User: The target is a bacterial HTH lysR-type domain-containing protein, possibly just one domain of it: MDRLETMRVFVAVAEEEGFAPAARRLAMSPPAVTRAIAALEERIGTRLLHRTTRIVLLTEAGSRFLTDCKRIRRPV
The starting binder is a nanobody: QVQLQESGGGLVQPGGSLRLSCAASGSTDSIIRIGWYRQVPGKERELVATISSGGGTYFADSARGRFTISRGNAKNTVYLQMNNLKPEDTAVYYCWSLYRDYELGSTWGQGTQVTVSS

This is the structural model for those sequences.
Amino acid sequence: MDRLETMRVFVAVAEEEGFAPAARRLAMSPPAVTRAIAALEERIGTRLLHRTTRIVLLTEAGSRFLTDCKRIRRPV
Amino acid sequence: QVQLQESGGGLVQPGGSLRLSCAASGSTDSIIRIGWYRQVPGKERELVATISSGGGTYFADSARGRFTISRGNAKNTVYLQMNNLKPEDTAVYYCWSLYRDYELGSTWGQGTQVTVSS
């Protein structure tokens, strides 16, 4: 999965606030979503999401990364 | 775009209470989740409490039982009621929001200082 695809997975997980609903929206398996997020976090060297028993929420680093994703996806 | 402005910080004695307010403006109907992080110098901002547009709340373990979060009637103001404050709660408290207007975004307020000291 390339860098842009892992970023799209991250955005979906953040918006849905959950791995399972993101997987359904993206037509991906839940393990594939988990692997994409793990690969992204490993590549950048930090956790982007808090994973609680109830909900998935952005870390501070995740919030900054989301802003960076917007710059990449919005050329102007 | 959503803009956030915090207020209500200050100096309080241990065991005291403070109520923080966060006023949201701009595309407030686009808010998915809004709440509070806090930051001690030299550390990352840590999650304190959030509330979703549907009213679901989340609290970090350090806040659970002592803090409550609520939205005002117009849904563009969020309150953090902090009770039984401890020196460990001393931090800059930032309002934070996740929103979708054209695309998913997040934003921070400028922060309000909370100091718990005798």
């Amino acid at each position: 999965m390339d860098r842009l695809e892992t970023m799209r997975v991250f955005v979906a997980v953040a918006e849905e606030e959950g791995f399972a609903p993101a997987a359904r929206r993206l037509a991906m398996s839940p393990p594939a979503v988990t692997r994409a997020i793990a690969a992204l976090e490993e590549r950048i060297g930090t956790r982007l999401l808090h994973r609680t028993t109830r909900i998935v929420l952005l870390t501070e680093a995740g919030s900054r990364f989301l802003t960076d994703c917007k710059r990449i996806r919005r050329p102007v | 775009q959503v803009q956030l402005q915090e207020s209500g910080g200050g100096l309080v004695q241990p065991g005291g209470s403070l109520r923080l307010s966060c006023a949201a403006s701009g595309s407030t109907d686009s808010i998915i989740r809004i709440g509070w992080y806090r930051q001690v110098p030299g550390k990352e901002r840590e999650l304190v409490a959030t509330i979703s547009s549907g009213g679901g709340t989340y609290f970090a373990d350090s806040a659970r039982g002592r803090f409550t979060i609520s939205r005002g009637n117009a849904k563009n103001t969020v309150y953090l009621q902090m009770n039984n404050l401890k020196p460990e709660d001393t931090a800059v408290y930032y309002c934070w929001s996740l929103y979708r207007d054209y695309e998913l975004g997040s934003t921070w307020g400028q922060g309000t200082q909370v100091t718990v000291s005798s």
What does the site look like?

Advisor: It spans helix residues including the target's V11, A14, E15, E60, S63, L66 and K70, strand residues L57 and L58, and loop residues such as E17 and T52. The nanobody, numbered sequentially rather than by an antibody scheme, meets it with both CDRs and framework. All structures and binding effects here are computed predictions, not measurements.

User: What does S106->G do in CDR3?

Advisor: It ranks far worse than the start. The serine grazes the target's L58, S63, L66 and T67, and with glycine no reliable pose emerges. Losing the side chain may leave a gap or loosen the loop.

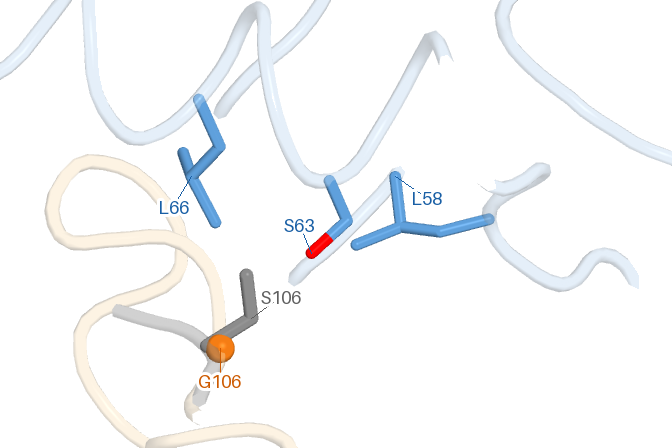
S106->G overlaid on the earlier pose near target L58, S63 and L66, with the old side chain gray, the new orange and the target blue. Dashes in these pictures mark polar contacts in a single prediction; the description keeps to bonds found in a majority of the models.

User: And Y58->H/S106->V?

Advisor: This mutant ranks higher and becomes the running best. In CDR2, H58 keeps the tyrosine's contacts with the target's T52 and L57 but loses I55. V106 rests against the target's S63, where serine only brushed it. Elsewhere, the binder's L104 gains a backbone hydrogen bond to target K70, and its R64 no longer sits near the like-charged target R54. Valine may fill the space better, but this pair cannot apportion the credit.

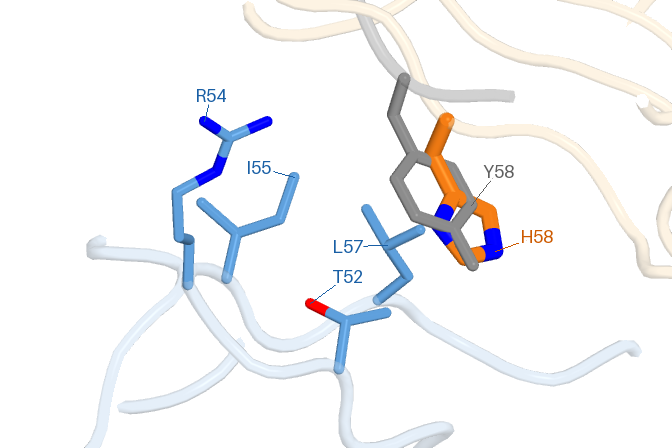
Y58->H beside target T52, R54, I55 and L57.

User: How does R33->S/R100->Q fare?

Advisor: Computed binding goes down sharply, and the mutant cannot be placed with confidence. R33 in CDR1 forms a salt bridge with the target's E17, and R100 in CDR3 forms one with E15. Neutral replacements give up both, though either loss might be enough.

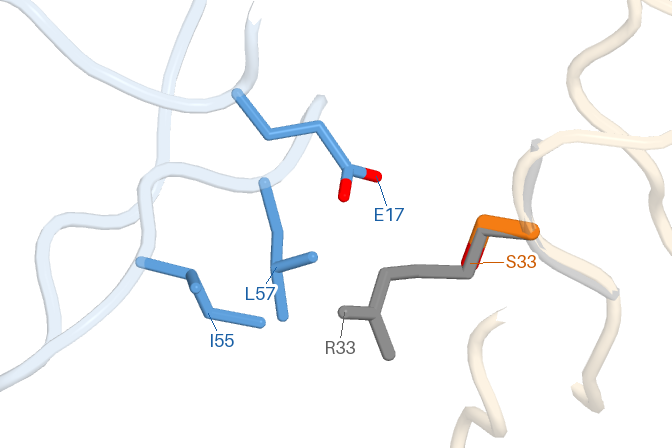
R33->S overlaid on the earlier pose near target E17, I55 and L57.

User: What about R33->G alone?

Advisor: It also ranks far lower, with no dependable pose. Glycine can neither pair with the target's E17 nor lie against L57, so the arginine appears important in its own right.

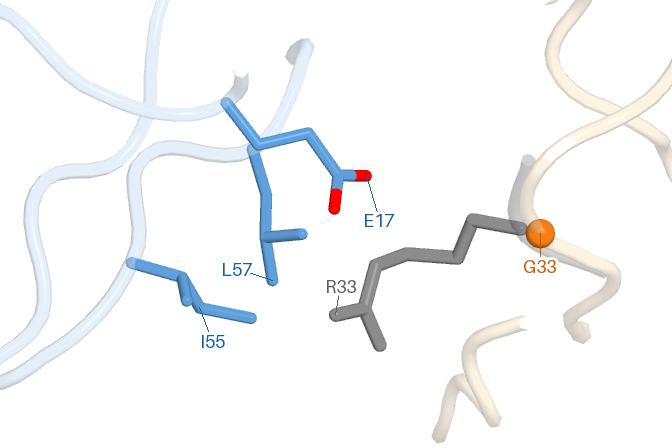
R33->G overlaid on the earlier pose near target E17, I55 and L57.

User: What happens with L104->R?

Advisor: It is predicted to destabilize the complex severely. This CDR3 leucine nestles among the target's V11, A14, E15 and L66, and the arginine mutant finds no convincing pose. Despite the nearby glutamate, the patch is mostly nonpolar and probably suits a long, charged side chain poorly.

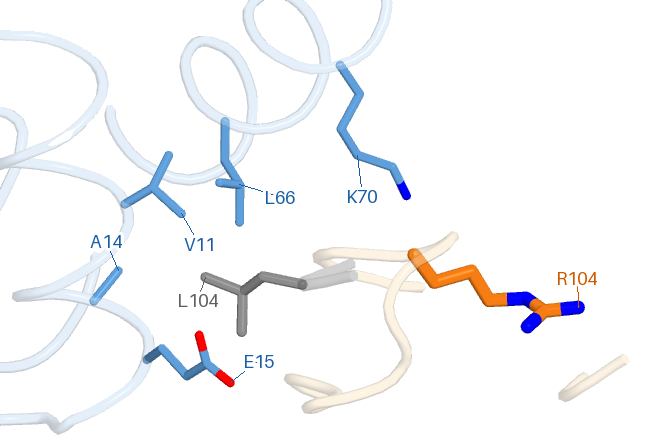
L104->R overlaid on the earlier pose near target V11, A14, E15, L66 and K70.

User: And next door, E103->Q?

Advisor: The ranking is about the same, so E103 stays. Glutamine leans on the target's K70 as glutamate does, suggesting that the charge is dispensable. Among other shifts, K70 trades its hydrogen bond with the binder's L104 for one with Y99.

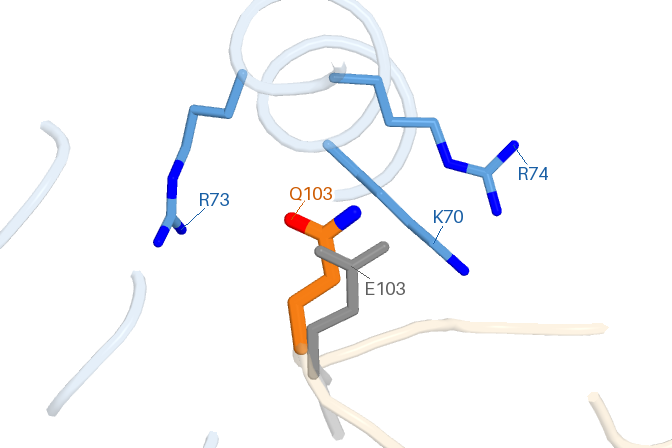
E103->Q beside target K70, R73 and R74.

User: What about T50->S in CDR2?

Advisor: It ranks much worse and leaves the pose uncertain. The threonine only skims the target's L57, which hardly explains so large a drop. Its methyl group may support neighboring binder side chains.

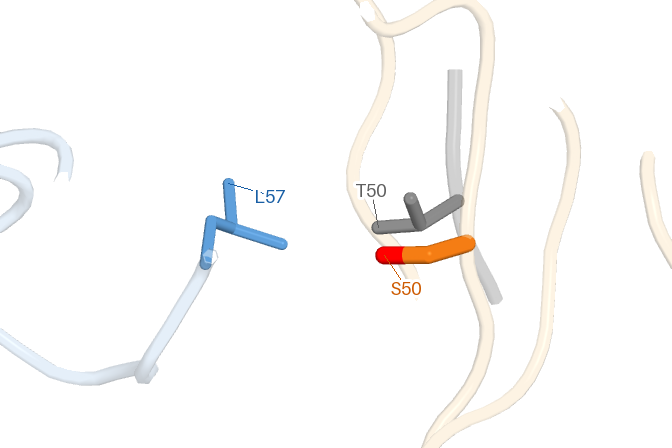
T50->S near target L57.

User: How does I32->K do in CDR1?

Advisor: It is predicted to improve binding and joins the running best. Isoleucine lies against the target's E17, whereas lysine lies against E15. A positive charge plausibly suits this acidic patch, although no salt bridge appears. The binder's framework E44 also gains contact with target E60 and a hydrogen bond to the A61 backbone, while L104 loses its bond to K70.

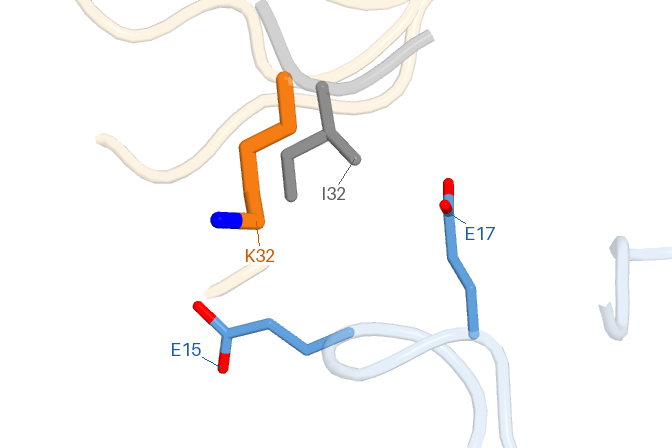
I32->K beside target E15 and E17.

User: What does G56->S change?

Advisor: Computed binding is essentially unchanged, and the mutation is not kept. Neither residue at this CDR2 position makes lasting contact with the target. The binder's E44 loses its bond to target A61 at no evident cost.

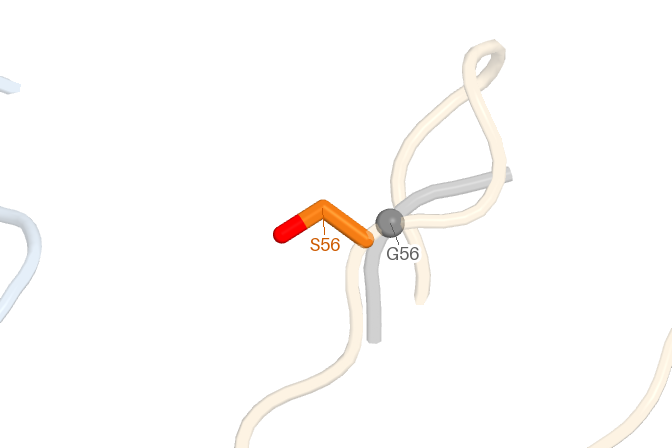
G56->S, with no target residue close enough to draw.

User: And G54->S/G56->S together?

Advisor: They rank about level with the running best, which stands. Both CDR2 positions stay clear of the target, presumably leaving room for serine. The binder's E44 and W108 lose touch with target E60, so those contacts seem to matter little.

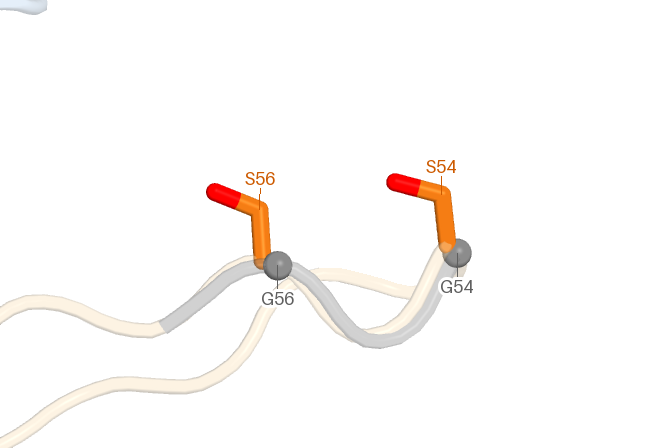
G54->S/G56->S, with no target residue close enough to draw.

User: What about L98->N/E103->D in CDR3?

Advisor: The pair is predicted to impair binding greatly, and no trustworthy pose remains. L98 lightly touches the target's A14, E17, L58 and L66, while E103 rests on K70. Asparagine brings polarity into largely nonpolar surroundings and aspartate shortens the reach, so either could be responsible.

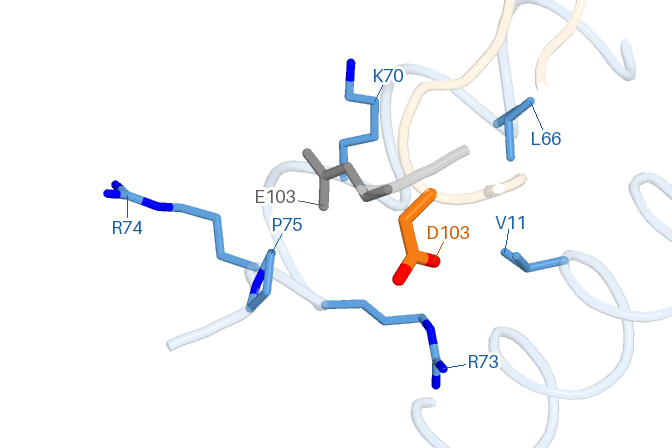
E103->D overlaid on the earlier pose near target L66, K70, R73 and R74.

User: How does Y99->L fare?

Advisor: This CDR3 mutant ranks far lower, with its placement in doubt. Tyrosine has only glancing contact with the target's K70, too little to explain the result. Its ring may help shape the loop.

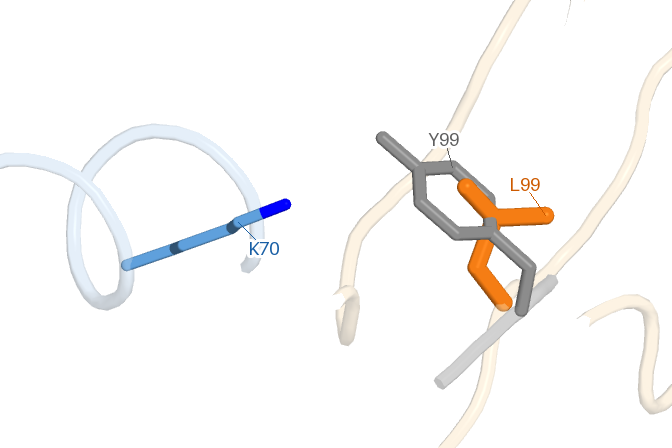
Y99->L near target K70.

User: What if V106->S restores the original residue?

Advisor: Computed binding drops steeply. Valine sits against the target's S63 and L66, and serine exchanges that packing for a hydrogen bond to S63. The binder's E44 also loses its contacts with target E60 and A61. Nonpolar filling seems worth more here than the hydrogen bond, which suggests that valine contributed to the earlier paired gain.

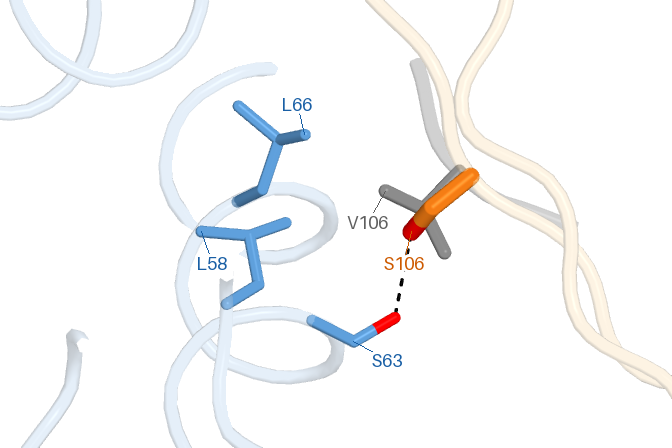
V106->S beside target L58, S63 and L66.

User: And E103->M?

Advisor: It ranks much worse, without a credible pose to replace the one holding E103 against the target's K70. Since glutamine is tolerated, the missing polar tip is a likelier cause than the missing charge.

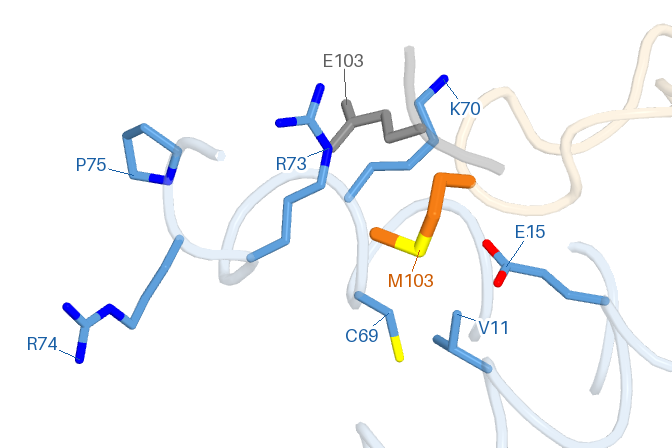
E103->M near target K70, R73 and R74.

User: What about E103->W?

Advisor: The predictions have it strongly destabilizing the complex, again with no settled pose. A bulky, mostly nonpolar ring probably fits poorly where glutamate meets the target's K70, near the basic R73 and R74.

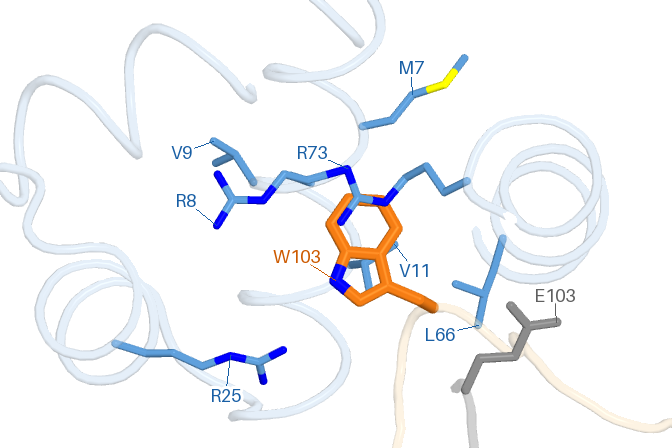
E103->W overlaid on the earlier pose near target V11, L66 and R73.

User: How does R33->K/V106->I do?

Advisor: It ranks far lower and cannot be positioned reliably. Lysine keeps the charge but may not reproduce arginine's salt bridge with the target's E17 or its contact with L57. Isoleucine may crowd the target's S63 and L66, where valine fits. Neither mutation is isolated, so the cause stays open.

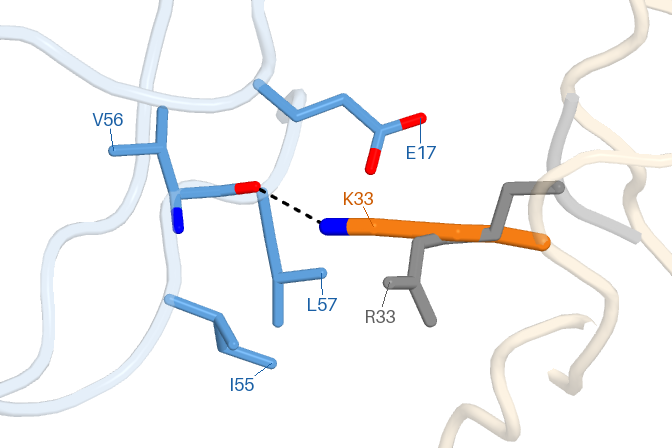
R33->K near target E17, I55, V56 and L57.

User: Which design is best overall?

Advisor: The one carrying I32->K/Y58->H/S106->V. It ranks far higher than the start, and its predicted interface is moderately confident.
Its sequence is: QVQLQESGGGLVQPGGSLRLSCAASGSTDSIKRIGWYRQVPGKERELVATISSGGGTHFADSARGRFTISRGNAKNTVYLQMNNLKPEDTAVYYCWSLYRDYELGVTWGQGTQVTVSS

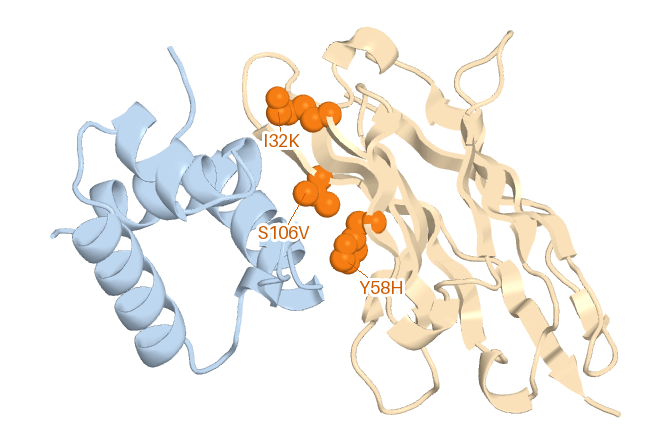
The final complex, with the target pale blue, the binder pale orange and the changed side chains as orange spheres.

User: So what does this target want from a binder?

Advisor: The predictions favor positive side chains facing the target's E15 and E17: arginine at binder position 33, lysine at 32, and perhaps arginine at 100, which is only changed in a pair. They also favor nonpolar packing, with leucine at 104 against the target's V11, A14 and L66, and valine at 106 against S63 and L66. Binder position 103, by the target's K70, suits glutamate or glutamine.

The binder's Y37, R45, L47 and W96 meet the target's L57, L58 and E60 in the model, but go untested. Binder positions 54 and 56 tolerate serine, and histidine at 58 has no separately shown benefit.

On these predictions, avoid removing the binder's R33, putting arginine at 104, shrinking 106, or placing methionine or tryptophan at 103. Keep its T50 and Y99, and cautiously L98, since light contact with the target does not make a residue safe to replace.